# Interface mutations in a minibinder against a LysR substrate-binding domain

The binder covered an exposed β-strand, a neighbouring helix and several loops of its target, a LysR substrate-binding domain-containing protein from Burkholderiaceae. All structures and binding outcomes here were computed, not measured in an assay.

Target sequence: MEGVLDAAIVTESPYTLPQNVQWTELYTEPMILIYPAAKMKASASTKELSNSLPFIRFERNTWTGHLVDQTIRASKLTIKEGMELNSVEAIIELVRQGLGYSIVPKLANIAWEKDRQLNISELPGRTIYRKVGLLERRKHSRQNITQEIKKYFLEQITHKEKPPRRVV

Starting binder, 78 residues: MKPDALLVIDFKSSSDGDDVVKVGAFTFNGVKVLIFKNKSKNELIVFAGRNPYRIPDDSDDPEEYARDYLRRRGYPVP

Modelled complex:
Amino acid sequence: MEGVLDAAIVTESPYTLPQNVQWTELYTEPMILIYPAAKMKASASTKELSNSLPFIRFERNTWTGHLVDQTIRASKLTIKEGMELNSVEAIIELVRQGLGYSIVPKLANIAWEKDRQLNISELPGRTIYRKVGLLERRKHSRQNITQEIKKYFLEQITHKEKPPRRVV
Amino acid sequence: MKPDALLVIDFKSSSDGDDVVKVGAFTFNGVKVLIFKNKSKNELIVFAGRNPYRIPDDSDDPEEYARDYLRRRGYPVP
């Protein structure tokens, strides 16, 4: 009853959308490996990480959590499960504090390379991307607003986020 | 599996087409900012680069309120 929305910015649905709904991709973010600089060298392998630290998991029953699972499988990681959280920012902070390592989308407005508490790297294999877009009903009274949002993202000539160097 | 929304934009699909208005747009350090006011919910919808925010707004100056919010989030907004 309160779930009727005109628009939302969401991760791409794994499901076929209803005919009265449209999704417009706005941007993509690579899935990346993050681990604490204080606990592990920047050259640490995925095997060293999994043996040394618990995995801090983004909530599994979400579309982003599904991408995390896909990334784990594609990277052939054996993980030791730790905490499960529903906030990428909270996961990043726990990793900074040395409580574990994780796989998260590379959020564009974080100054990753200036963060001396984190090591970041790409995962083995093909990079998996989170696609983020505007989900809206095809007919609604706010098309001028949602068109402005789509234009805003289109006019941002953002360089694709470069994956960090590979962890071996 | 459930959706994980980064921002829910709760526009009413009524004939009140003027309840959401653009209240500002600016650029700082190559970051574009776009600000809407949702009058019916008394909220701002703020885009700073790729980051969407939904902020309660009870100020007289919604654009300056959004600037202050972004400053508190660590954006070097003038």

## The N-terminal loop and the sheet

The first mutant was D4N+L34F. Binder loop residue D4 had hydrogen-bonded to target T11, W63 and T64 and formed a salt bridge with R130, while third-strand L34 lay against target Y152. The pair severely hurt predicted binding. No reliable pose emerged, so lost charge and added bulk both remained possible causes.

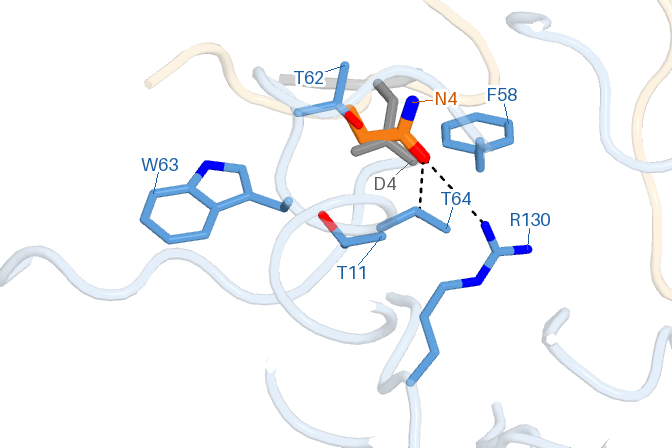
D4N near target T11, T64 and R130, with the old side chain gray, the new one orange and target residues blue. The close-ups each come from a single predicted structure, whose polar contacts are dashed; the description keeps to bonds found in a majority of the models.

L7H+V33E changed first-strand L7, whose backbone paired with target I9, and third-strand V33, which grazed target Y152. With both in place, predicted binding fell. The pose shifted: E33 hydrogen-bonded to target Y152, while H7 met target V10 and lost the backbone pairing, plausibly the greater effect.

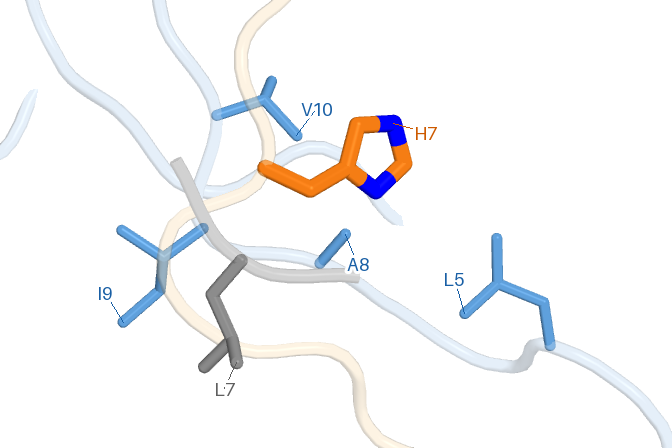
L7H beside target A8, I9 and V10.

D4M+F11N replaced the hydrogen-bonding D4 and first-strand F11, which rested on target D6, R142 and I145. The modelled grip was far looser. In a shifted pose, M4 bonded to target T11 and N11 to target V4 through their backbones, probably poor substitutes for a polar network and an aromatic ring.

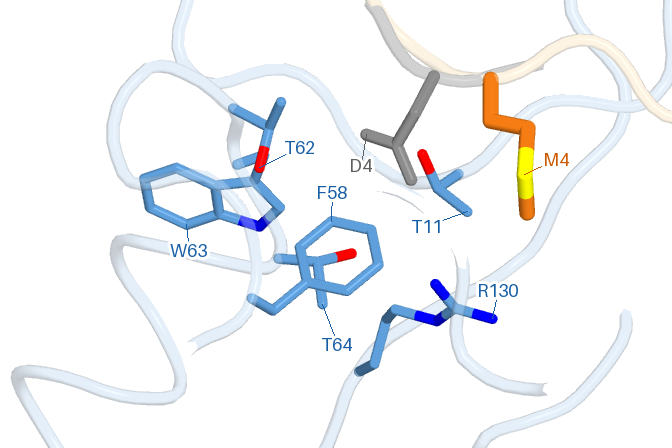
D4M among target T11, T62, W63 and T64.

## The flanks of the sheet

F11W+K32M, also made on the starting design, enlarged that ring and replaced third-strand K32, which contacted target Y152. The pair helped predicted binding and became the best design so far. W11 hydrogen-bonded to target D6 and reached H140, while M32 extended along the target helix to E155 and Q156. Either broader contact could explain the gain.

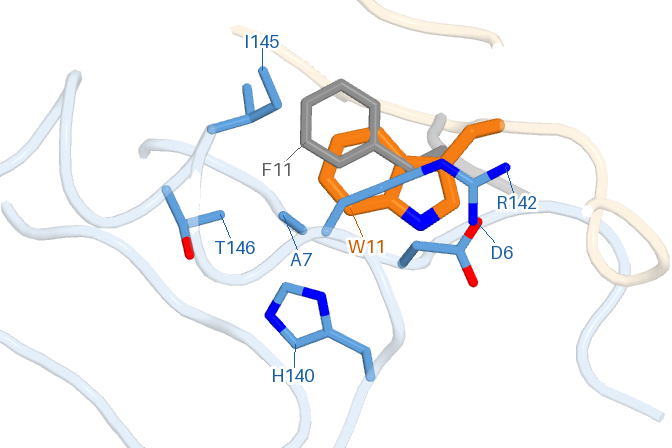
F11W beside target D6, H140 and R142.

S13D+K41Y altered two binder loop residues without persistent target contacts. Computed binding rose, and both mutations were carried forward. Neither new residue engaged the target steadily, so direct contacts did not explain the result. Elsewhere, binder M1 met target N61, and binder R50 gained a salt bridge to target E29.

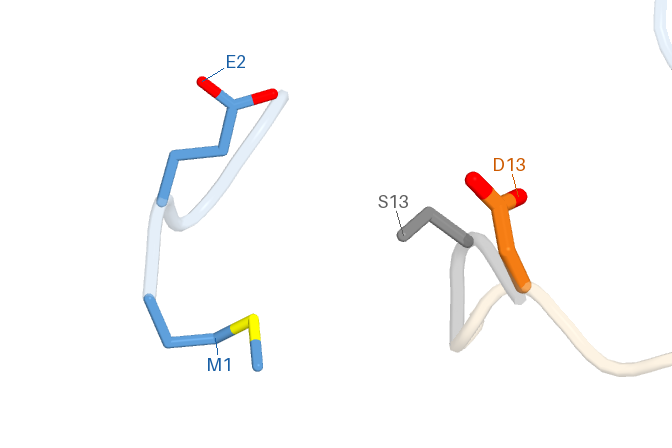
S13D with target M1 and E2.

L6F+W11F enlarged first-strand L6, paired with target I9, and reverted the tryptophan lying against target D6, A7, H140 and R142. The predicted grip was much looser than that of the best design so far. F6 added contacts with target V10, R130 and V132, but F11 kept only target D6 and R142. Crowding at binder position 6, the smaller ring at 11, or both may have been responsible.

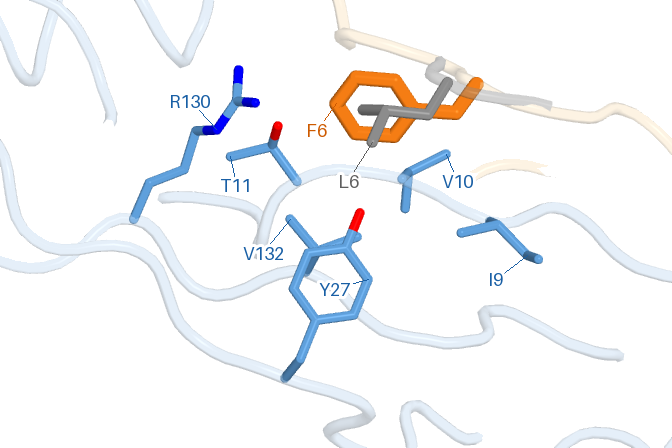
L6F among target I9, V10, R130 and V132.

M32P+R50E changed the helix-facing methionine and loop residue R50, which touched target Y27, A108 and F153 besides pairing with E29. The mutations greatly hurt modelled binding. The binder shifted, P32 lost target E155, and E50 retained only target A108. Glutamate was probably repelled by target E29, and proline may have strained the binder's strand.

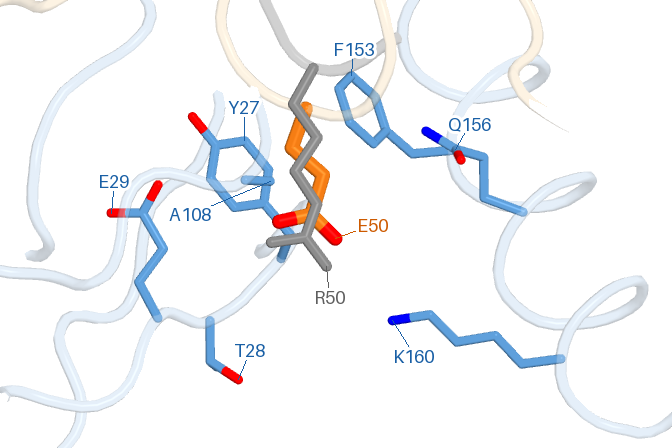
R50E near target Y27, E29, A108 and F153.

## The N-terminus and the paired strand

In K2L+D10R+V20I, loop residue K2 had formed a salt bridge with target E59 and backbone bonds with N61 and W63. In the sheet, D10 had grazed target D6 and V20 had touched target I145. Predicted binding rose, making this the best design so far. L2 only brushed target W63, while R10 and I20 kept their predecessors' partners. The contacts offered no clear explanation, although arginine may have suited the acidic target D6.

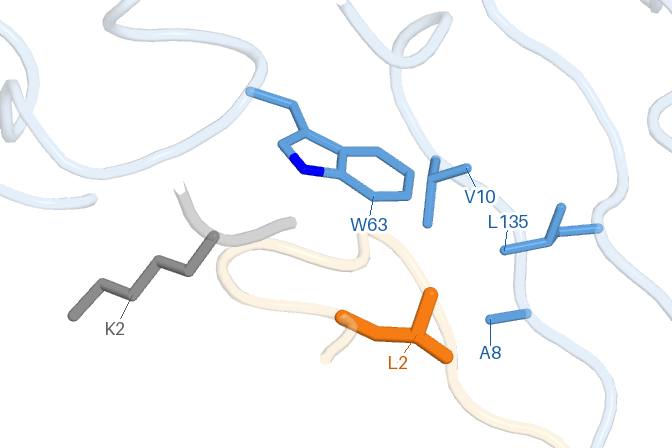
K2L near target V10 and W63, with the old binder laid onto the new pose.

L2Q+A5W+G30H changed three loop residues: L2 near target W63, A5 lightly touching target A8, I9 and V10, and G30, which had no steady partner. The computed grip was about the same, and the mutant was not kept. Q2 made backbone bonds to target N61 and W63, W5 lay on target L5, A8, V10 and L135, and H30 stayed free. Extra contacts alone were apparently insufficient.

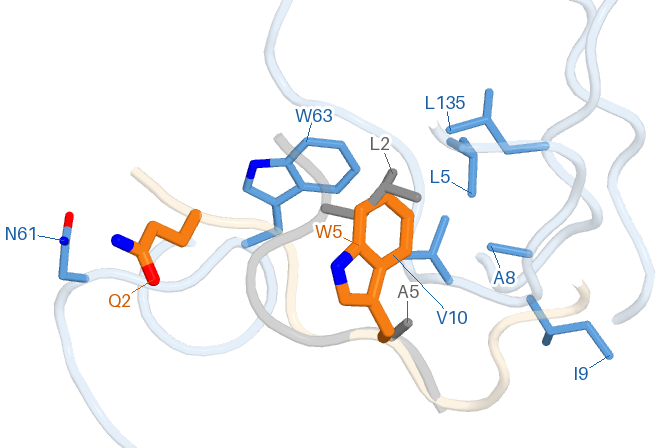
A5W and L2Q with target L5, V10, N61 and W63.

A5L+G17A changed the same alanine and a loop glycine that skimmed target S141 and R142. The pair hurt predicted binding. The new leucine reached target L5 and V10, and A17 barely met target R142. Binder R50 lost its salt bridge, which may have contributed, as may reduced loop flexibility.

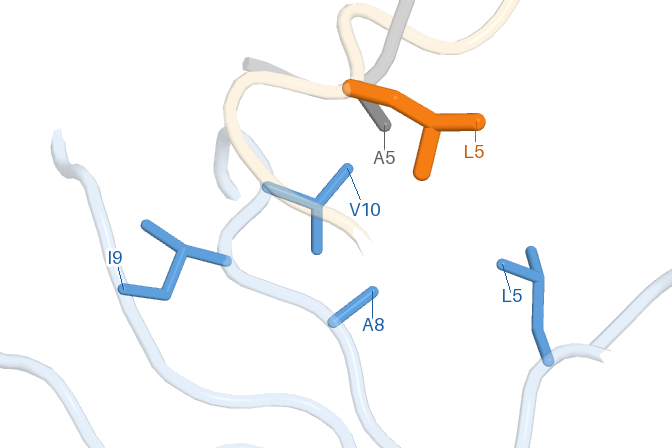
A5L beside target L5, A8 and V10.

L6N+L7F replaced both leucines that paired with and rested against target I9. Modelled binding fell. Both new residues preserved those contacts, although binder R50 again lost its salt bridge. Asparagine, polar and a poor strand former, may have fitted badly here.

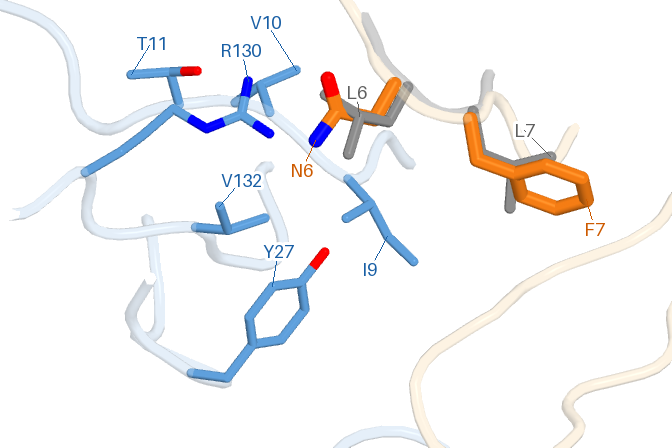
L6N and L7F around target I9, V10 and V132.

L6F+I9Q altered L6, opposite target I9, and the binder's own I9, which paired with target A7. The predicted grip was far looser, and the binder could not be placed reliably. Both L6F mutants thus fared very poorly, suggesting that the ring was too bulky, though neither isolated it.

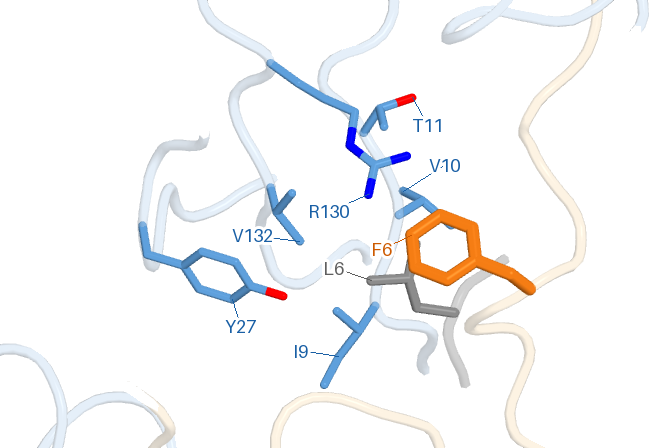
L6F with target I9, Y27, R130 and V132.

## The charged rim and adjoining strands

L2W+D19E+R50V changed L2, which brushed target W63, and two salt-bridging loop residues: D19, paired with target R142, and R50, paired with target E29. The combination sharply hurt computed binding. W2 bonded to the backbone of target N61 and W63, and V50 still touched target Y27 and F153, but both salt bridges vanished. Their loss was a likely cause, and keeping the charge at binder position 19 did not preserve its pairing.

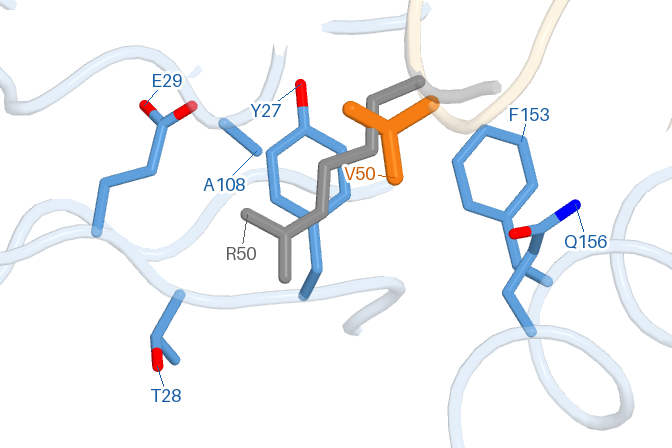
R50V near target Y27, E29 and F153.

L7Y+D19N replaced the binder's L7, against target I9, and neutralised its partner for target R142. Predicted binding fell steeply. Y7 maintained the strand pairing, but N19 scarcely reached target R142, and binder R50 lost target E29 and F153. The missing salt bridges again offered a plausible reason.

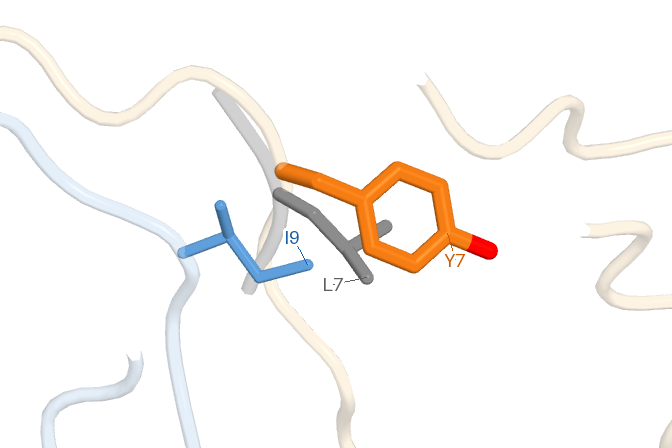
L7Y beside target I9.

L7I+M32S changed the same leucine and the methionine spanning target Y152, E155 and Q156. The modelled grip was essentially no tighter or looser, so the best design so far stood. I7 retained leucine's contacts, while S32 held only target Y152, backbone bond included. Methionine's longer reach therefore seemed dispensable, unless isoleucine compensated.

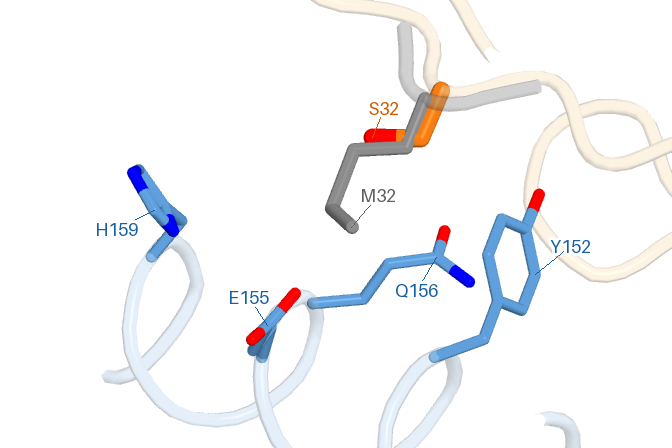
M32S beside target Y152, E155 and Q156.

M1Q+L6K replaced the binder's first residue, which grazed target W63, and L6 against target I9. With these in place, predicted binding fell. Q1 had no lasting contact. K6 kept the strand pairing and formed a salt bridge with target E29, but sat near the positive target R130, while binder R50 lost its own bridge. Repulsion and competition probably offset the new pairing.

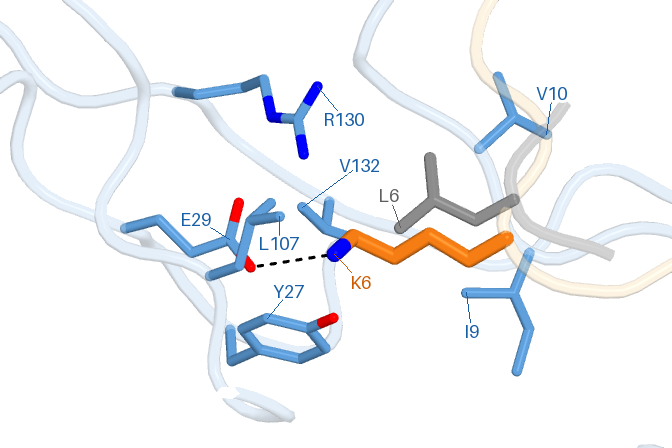
L6K among target I9, E29, R130 and V132.

## The assembled interface

The best design overall carried K2L+D10R+F11W+S13D+V20I+K32M+K41Y. It had a confidently modelled interface and was predicted to bind far better than the start.

Final sequence: MLPDALLVIRWKDSSDGDDIVKVGAFTFNGVMVLIFKNKSYNELIVFAGRNPYRIPDDSDDPEEYARDYLRRRGYPVP

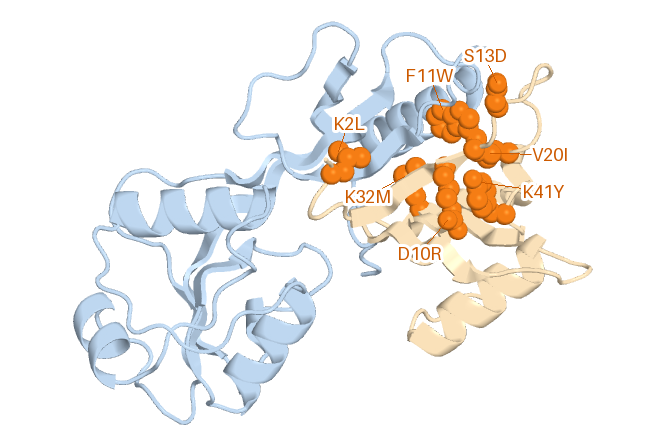
The final complex, with the target pale blue, the binder pale orange and side chains that differ from the start as orange spheres.

The predictions favored a binder strand paired with target A7 and I9, with aliphatic side chains at binder positions 6, 7 and 9 and tryptophan at 11. Binder I20, L34, F36 and F47 gave the target helix a hydrophobic cover from I145 to F153, although the two phenylalanines were never varied. Around this core, the favored designs kept binder D4 hydrogen-bonded to target W63 and T64, binder D19 paired with target R142, and binder R50 paired with target E29.

Binder positions 2 and 32 appeared more tolerant. Since every mutant combined mutations, individual effects remained inferences, but the predictions argued against aromatic or polar residues at binder positions 6 and 7, proline at 32, and any replacement of binder D4, D19 or R50.